Designing a nanobody against a Rhodopseudomonas DUF1488 protein

The starting design is a 117-residue nanobody directed at a DUF1488 domain-containing protein from Rhodopseudomonas. All interfaces here are generated by a model, and the effects on binding are predicted from them, not measured.

Target, possibly one domain of the full protein: MTFTSGKFRGYDGDRSVVLFSMMDDYTEVPCAISSDAMDFLDGAKRTPAAQREQQFMRLRASIEQRAEHKFVHAELEGNPAGVILRSIDFR

Starting binder: QVQLQESGGGLVEAGGSLRLSCLGSGLTFSLYYMGWFRQAPGKEREFVASISRSGSSTNYADSVKGRFTISRDNAKNTVYLQMSSLKPEDTAVYYCAGIRPGSPTVWGQGTQVTVSS

Computed backbone of the complex, before any changes:
Amino acid sequence: MTFTSGKFRGYDGDRSVVLFSMMDDYTEVPCAISSDAMDFLDGAKRTPAAQREQQFMRLRASIEQRAEHKFVHAELEGNPAGVILRSIDFR
Amino acid sequence: QVQLQESGGGLVEAGGSLRLSCLGSGLTFSLYYMGWFRQAPGKEREFVASISRSGSSTNYADSVKGRFTISRDNAKNTVYLQMSSLKPEDTAVYYCAGIRPGSPTVWGQGTQVTVSS
Repeated sequence: MTFTSGKFRGYDGDRSVVLFSMMDDYTEVPCAISSDAMDFLDGAKRTPAAQREQQFMRLRASIEQRAEHKFVHAELEGNPAGVILRSIDFR
Repeated sequence: QVQLQESGGGLVEAGGSLRLSCLGSGLTFSLYYMGWFRQAPGKEREFVASISRSGSSTNYADSVKGRFTISRDNAKNTVYLQMSSLKPEDTAVYYCAGIRPGSPTVWGQGTQVTVSS
């Protein structure tokens, strides 16, 4: 695949999402994953905000695989347009 | 200004072949992942195939693997879908799409493919 890991960009508590990116060569793909989706993947419940980066890193391979799938299927949304992952994307 | 135009659709008997083309204008073609999608009556639009910017990587829906081939010619601003072993369930309007991070997806107008049994 042409996509590689990008950056962990932070946890947005107001929207309850972790922001991150993937790379297509030098082009950055903006991505987000809901805290609920990460807890679902992790078998966790109400993970504290301070632990969200560590949780993301633990789950990164699964998260990025699903994000790449949505990208190549043109399932983009948001402004700027990118990939948003929710619990439904992992069921 | 940015436009995609599909062509090559039509009526074909089951087991037959068709080649769809998608010509881009008003865009730098090599910046886009390109895809083919289809929508049958009463159904949601579904993914068929995609191809990376250089053409080095392709993806296919399971329902078309081994029967359809996506390709591109960036010098001609064109992407192709070679369809073979066509089945009645392949009947749909086929859409070309241009996909680029941070930008809205560009959609073509569609071309009808009808496969008779």

Residues are numbered sequentially along each chain, not by an antibody scheme. The binder sits against a target helix, using its three variable loops (CDR1 to CDR3) and part of its framework. Binder Tyr33 and Ile99 meet target Phe71, while framework Phe37 and Phe47 together cover target His73 and Ala74. Binder Pro101 lies against target Thr27, Val29 and Phe71. Binder Arg53 forms salt bridges with target Asp24 and Asp25, and binder Gly102 shares a backbone hydrogen bond with target Ala81.

1. Tyr33 to His in CDR1 and Gly102 to Tyr in CDR3 are together predicted to boost binding greatly. Binder His33 keeps the contact with target Phe71, adds Phe3 and Val72, and hydrogen-bonds to Asp24. Binder Tyr102 retains the backbone bond and lays its ring against target Pro30 and Pro80. These gains seem to outweigh the loss of binder Arg53's salt bridges, though neither change can be credited alone. This becomes the running best.

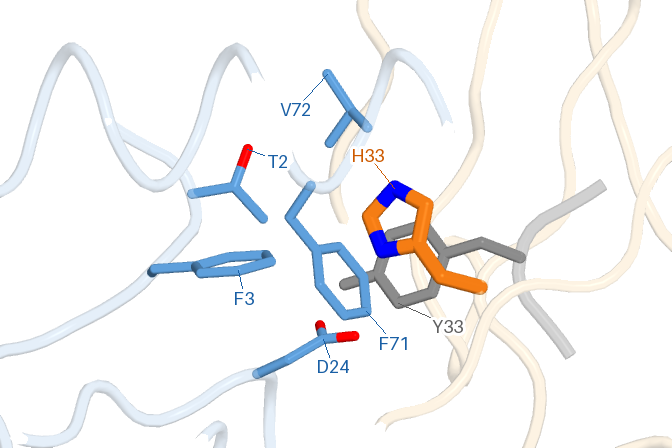
Tyr33 to His, with the old side chain in gray, the new in orange, and target residues including Phe3, Asp24 and Phe71 in blue. These views use one predicted model apiece and draw its polar contacts as dashes; the discussion ignores those that don't recur across predictions.

2. Ser54 to Thr in CDR2 and Ile99 to Ala in CDR3 are predicted to be severely damaging. Binder Ser54 had a backbone hydrogen bond to target Asp25, and binder Ile99 covered target Phe71, Val72, Ala74 and Leu76. Alanine is probably too small for that hydrophobic patch, but the model cannot place this variant reliably. Neither change is kept.

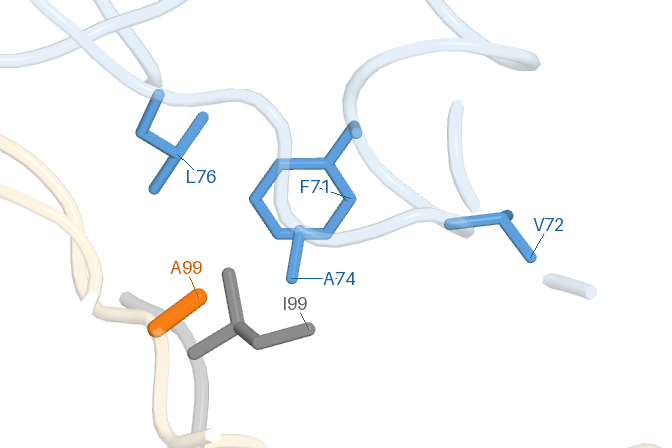
Ile99 to Ala beside target Phe71, Val72, Ala74 and Leu76.

3. Arg53 to Lys, alone in CDR2, is computed to be favorable. The arginine lay against target Asp25 and hydrogen-bonded to Thr27, whereas the lysine forms salt bridges with both Asp24 and Asp25. Charge pairing with this acidic spot appears to repay a few lost contacts, including the bond from binder Ser54. Lys53 is carried forward.

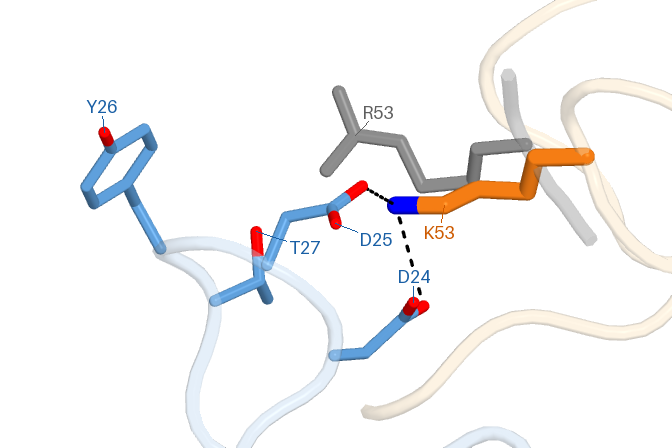
Arg53 to Lys near target Asp24, Asp25 and Thr27.

4. With Arg100 to Pro and Tyr102 to Phe, both in CDR3, the design is far less likely to bind, by the model. Binder Arg100 only grazed target Phe71 and Leu76, while binder Tyr102 was bonded to target Ala81. No dependable structure emerges. Proline restricts the backbone and may distort the loop, though the lost tyrosine hydroxyl could also matter. The running best stands.

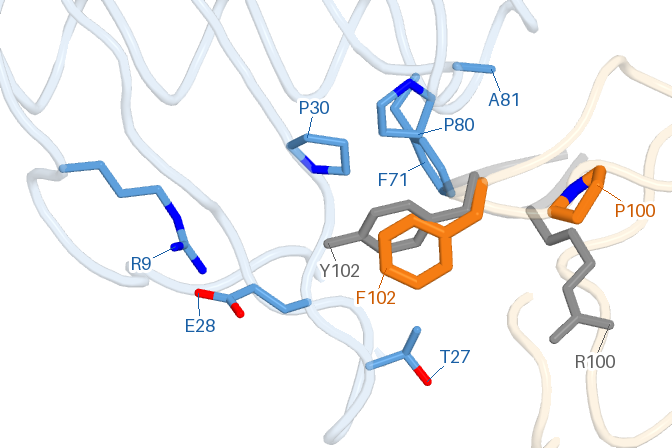
Arg100 to Pro and Tyr102 to Phe, with target Pro30, Phe71, Pro80 and Ala81.

5. Pro101 to Ala and Tyr102 to Trp are predicted to diminish binding sharply. Binder Trp102 keeps the tyrosine's contacts and adds a hydrogen bond to the backbone of target Glu28. Binder Ala101, however, reaches only target Val29, where proline also reached Phe71. Losing that rigid link between strand and helix may be the cost. Both changes are dropped.

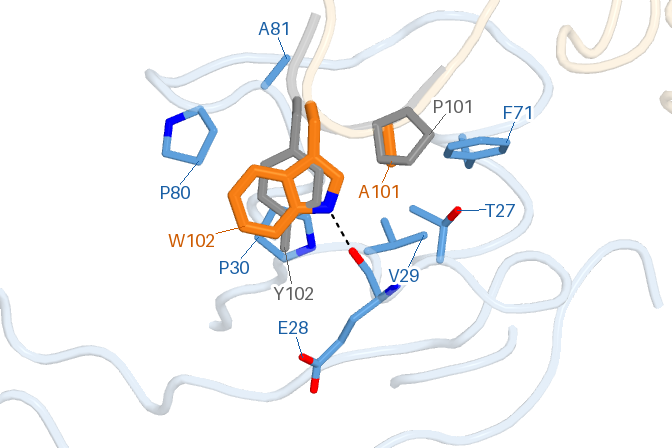
Pro101 to Ala and Tyr102 to Trp among target Glu28, Val29, Pro30 and Phe71.

6. Tyr102 to Trp, now with Ser103 to Lys, is computed to be strongly unfavorable. The tryptophan again bonds to target Glu28, while binder Lys103, like the serine, only brushes target Ala81. Binder Lys53 loses its salt bridge to target Asp25, but the contacts hardly explain so large a decline. The running best is unchanged.

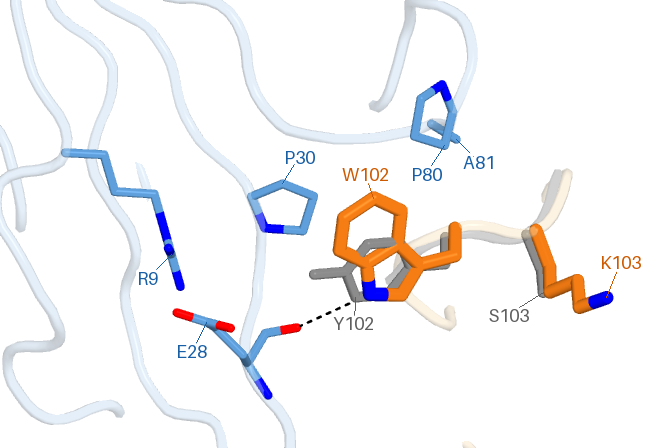
Tyr102 to Trp and Ser103 to Lys near target Glu28, Pro30, Pro80 and Ala81.

7. A variant with Tyr102 to Phe and Thr105 to Ala in CDR3 is predicted to bind worse. Binder Phe102 preserves the tyrosine's contacts and adds target Thr27 and Glu28, and binder residue 105 stays at the fringe of target Ala74. The contacts offer no clear cause, and the variant is set aside.

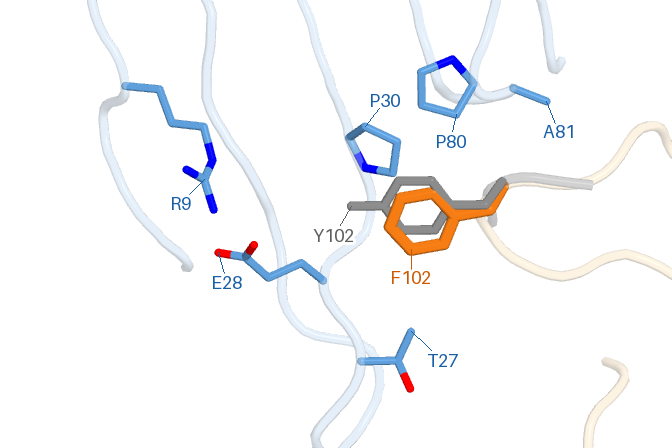
Tyr102 to Phe with target Thr27, Glu28, Pro30 and Pro80.

8. Arg100 to Lys and Thr105 to Val are predicted to be advantageous. Binder Lys100 is as peripheral as the arginine was. Binder Val105 settles against target Ala74 and Leu76, where threonine scarcely reached Ala74. Replacing a hydroxyl with a methyl group plausibly suits this nonpolar surface, although the trial does not separate the changes. Both enter the running best.

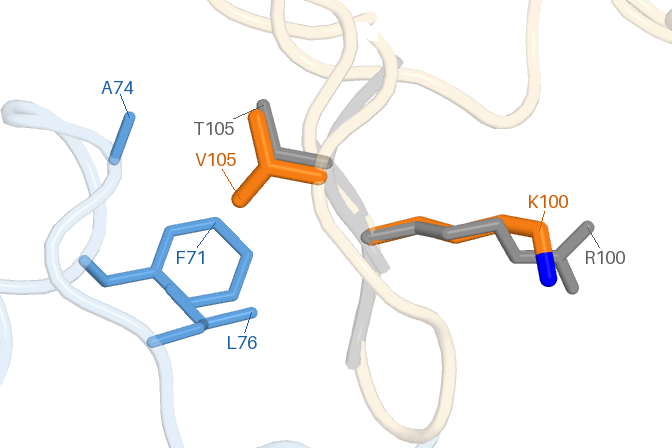
Arg100 to Lys and Thr105 to Val beside target Phe71, Ala74 and Leu76.

9. Ser50 to Thr in CDR2, with Ser103 to Lys, is predicted to be highly damaging. Neither position makes much contact before or after. Nearby, binder His33 and Ser57 give up target Phe3 and Thr2, respectively, for Met1. This rearrangement may be costly, or the fault may lie with Lys103, also present in trial 6. The pair is discarded.

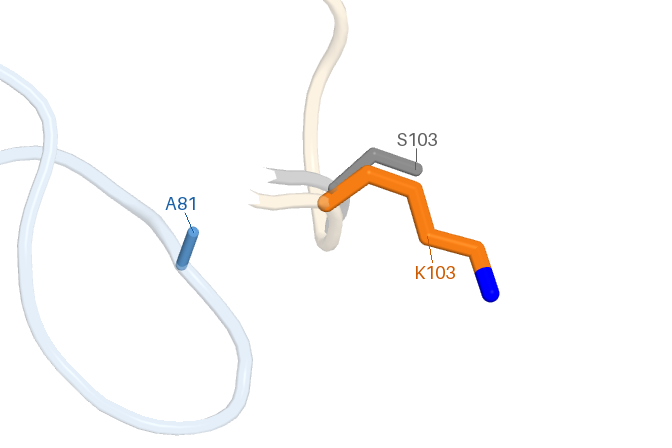
Ser103 to Lys next to target Ala81.

10. Ser57 to Gly and Asn59 to Phe, both in CDR2, leave the design less likely to bind, by the model. Binder Phe59 rests on target Val72, which asparagine only skimmed, but glycine loses the serine's hydrogen bond to target Thr2. The added packing may not make up for that bond and a more flexible loop. The running best stays.

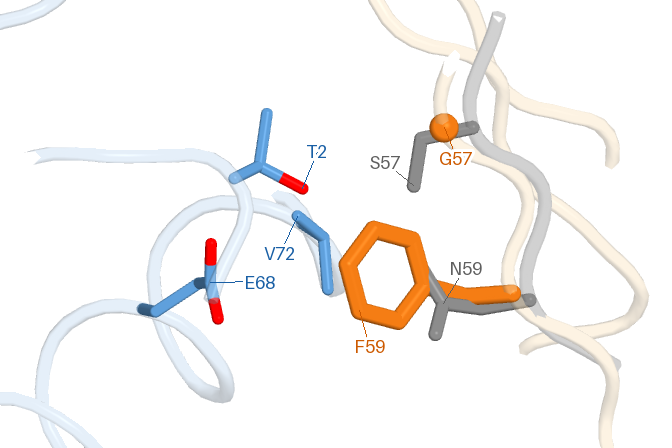
Ser57 to Gly and Asn59 to Phe with target Thr2, Glu68 and Val72.

11. Ser50 to Tyr and Pro101 to Ala are computed to be unfavorable. Binder Tyr50 makes fuller contact with target Val72 than serine did, but binder Ala101 loses target Thr27 and Phe71, keeping only Val29. Contacts with target Thr2 and Phe3 also disappear. As in trial 5, the missing proline is a plausible cause, and neither change is retained.

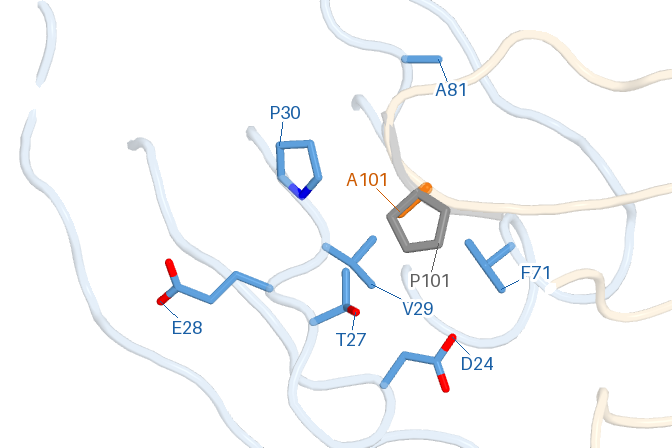
Pro101 to Ala near target Thr27, Val29 and Phe71.

12. Ser50 to Asn, on its own, is predicted to diminish binding greatly. The asparagine gains a contact with target Met1 and a hydrogen bond to the backbone of Val72. Yet binder His33 and Ser57 again trade target Phe3 and Thr2 for Met1, suggesting that the larger side chain unsettles its neighbors. A new hydrogen bond does not guarantee a better interface. Ser50 remains.

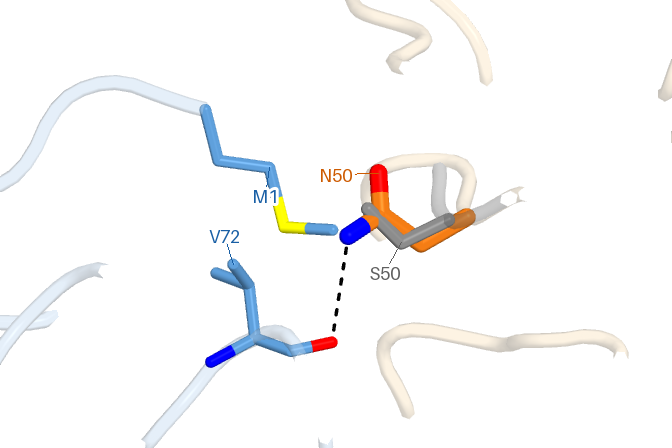
Ser50 to Asn with target Met1 and Val72.

13. With His33 to Tyr and Ile99 to Trp, the design is predicted to bind better. Binder Tyr33, the starting residue, now matches histidine's contacts, including the hydrogen bond to target Asp24. Binder Trp99 keeps target Phe71, Ala74 and Leu76, adds Val72, and hydrogen-bonds to the backbone of Phe71. Binder Ser50 and Asn59 also engage target Val72. Fuller coverage of the helix seems to outweigh the losses, which include bonds to target Asp25 and Thr2. This is the new running best.

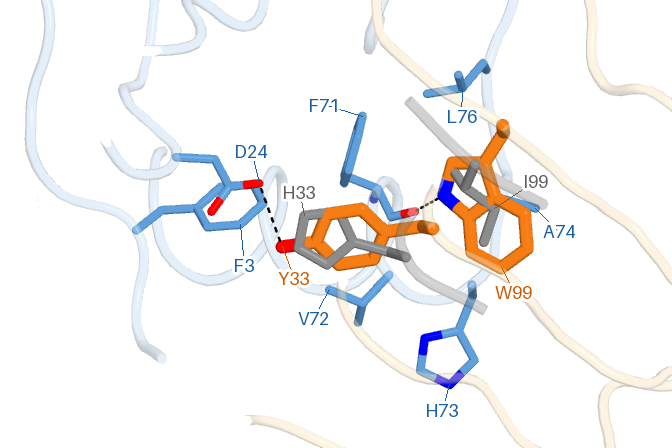
His33 to Tyr and Ile99 to Trp among target Phe3, Asp24, Phe71, Val72, Ala74 and Leu76.

14. Ser56 to Thr in CDR2 and Ser103 to Asp are predicted to be tolerated, with little difference either way. Binder residue 56 has no lasting target contact in either form, and residue 103 remains just within reach of target Leu76 and Ala81. The result fits their peripheral positions, and the running best is kept.

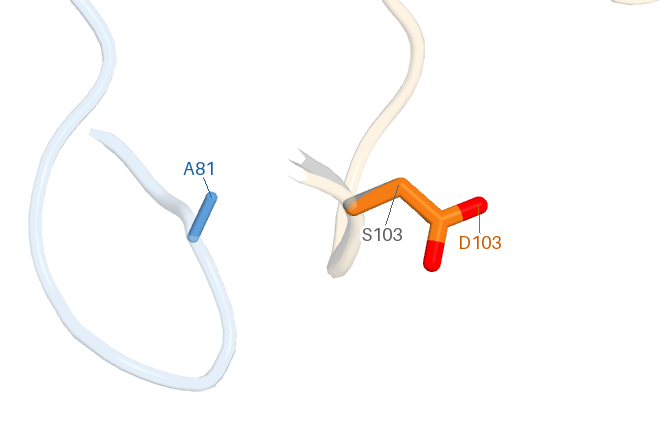
Ser103 to Asp next to target Ala81.

15. Trp99 to Ile and Ser103 to Trp are computed to be very unfavorable. Binder Ile99 loses target Val72 and the hydrogen bond to Phe71, and binder Ser50 and Asn59 also let go of Val72. Binder Trp103 finds almost nothing to touch. The pattern supports a role for tryptophan at 99, though bulk at 103 may contribute. Neither change is adopted.

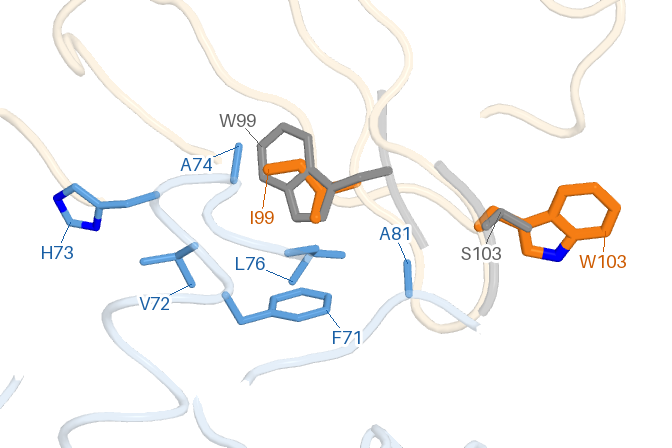
Trp99 to Ile and Ser103 to Trp with target Phe71, Val72, Leu76 and Ala81.

16. Tyr33 to Glu and Ser50 to Asp make the design much less likely to bind, by the model. Binder Tyr33 lay against target Phe3, Asp24 and Phe71, and binder Ser50 bonded to the backbone of target Val72. The variant's placement is too uncertain to give new contacts. Two carboxylates would probably be costly to bury here, and Glu33 could repel target Asp24. The running best holds.

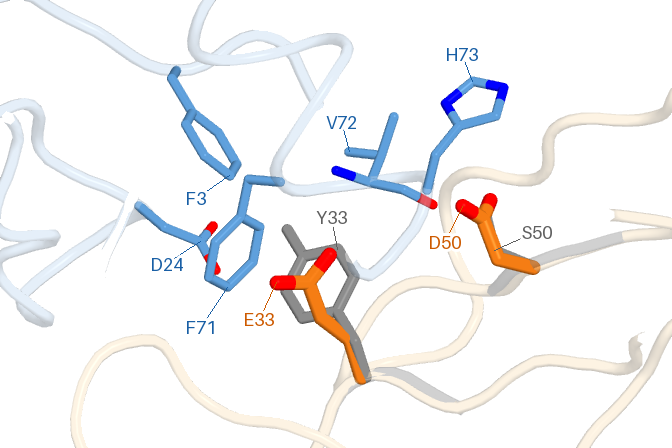
Tyr33 to Glu and Ser50 to Asp, laid onto the earlier design's pose, near target Phe3, Asp24, Phe71 and Val72.

17. Ser56 to Tyr and Tyr102 to Ser are predicted to leave binding about the same. Binder residue 56 still finds no stable partner. Binder Ser102 gives up target Pro30 and Pro80 but keeps the backbone bond to Ala81, and binder Lys53 regains its salt bridge to target Asp25. The ring at 102 thus appears dispensable in this setting. The running best is not replaced.

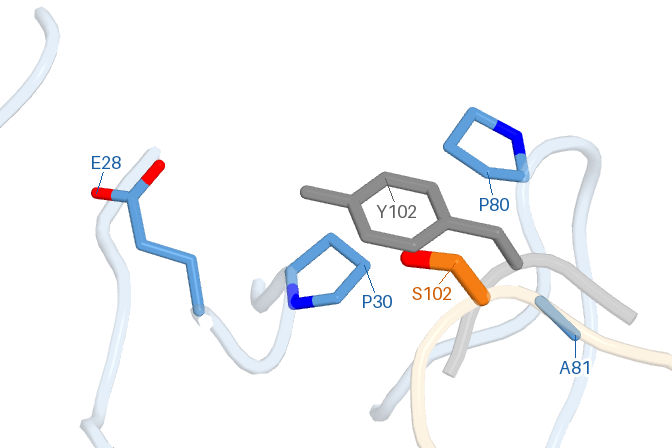
Tyr102 to Ser near target Glu28, Pro30, Pro80 and Ala81.

The best design overall comes from trial 13 and is predicted to bind far better than the start, with a confidently modelled interface. Its net changes are Arg53 to Lys, Ile99 to Trp, Arg100 to Lys, Gly102 to Tyr and Thr105 to Val.

Final binder: QVQLQESGGGLVEAGGSLRLSCLGSGLTFSLYYMGWFRQAPGKEREFVASISKSGSSTNYADSVKGRFTISRDNAKNTVYLQMSSLKPEDTAVYYCAGWKPYSPVVWGQGTQVTVSS

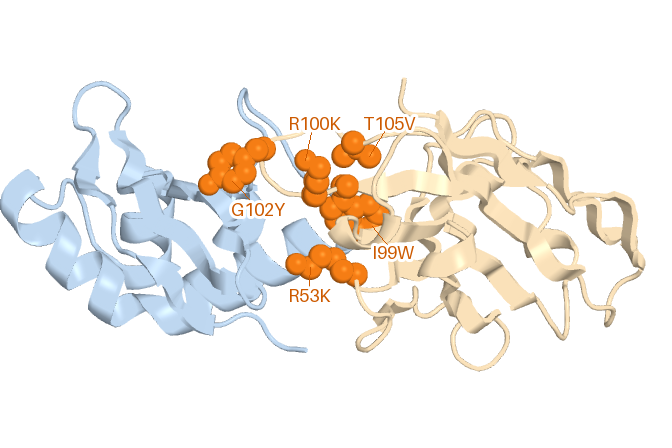
The final complex, with the target in pale blue, the binder in pale orange, and side chains that differ from the start as orange spheres.

The predictions favor a binder that covers the target's hydrophobic patch of Phe71, Val72, Ala74 and Leu76 while hydrogen-bonding to the helix backbone. Tryptophan at binder position 99 does both. Around it, they favor tyrosine or histidine at 33 to span target Phe3, Asp24 and Phe71, proline at 101 to link the target's strand and helix, and lysine at 53 to face target Asp24. The binder's framework Phe37 and Phe47 complete the cover of the helix, and valine at 105 may help at its edge. At binder position 102, the constant feature is the backbone bond to target Ala81, with tyrosine or serine both acceptable.

The predictions also favor keeping a small serine at binder position 50, where asparagine alone is strongly disfavored and every other replacement appears in a poorer design. On the less direct evidence of paired changes, they argue against shrinking binder residues 99 or 101, and against acids at 33 and 50, proline at 100, phenylalanine or tryptophan at 102, and lysine or tryptophan at 103.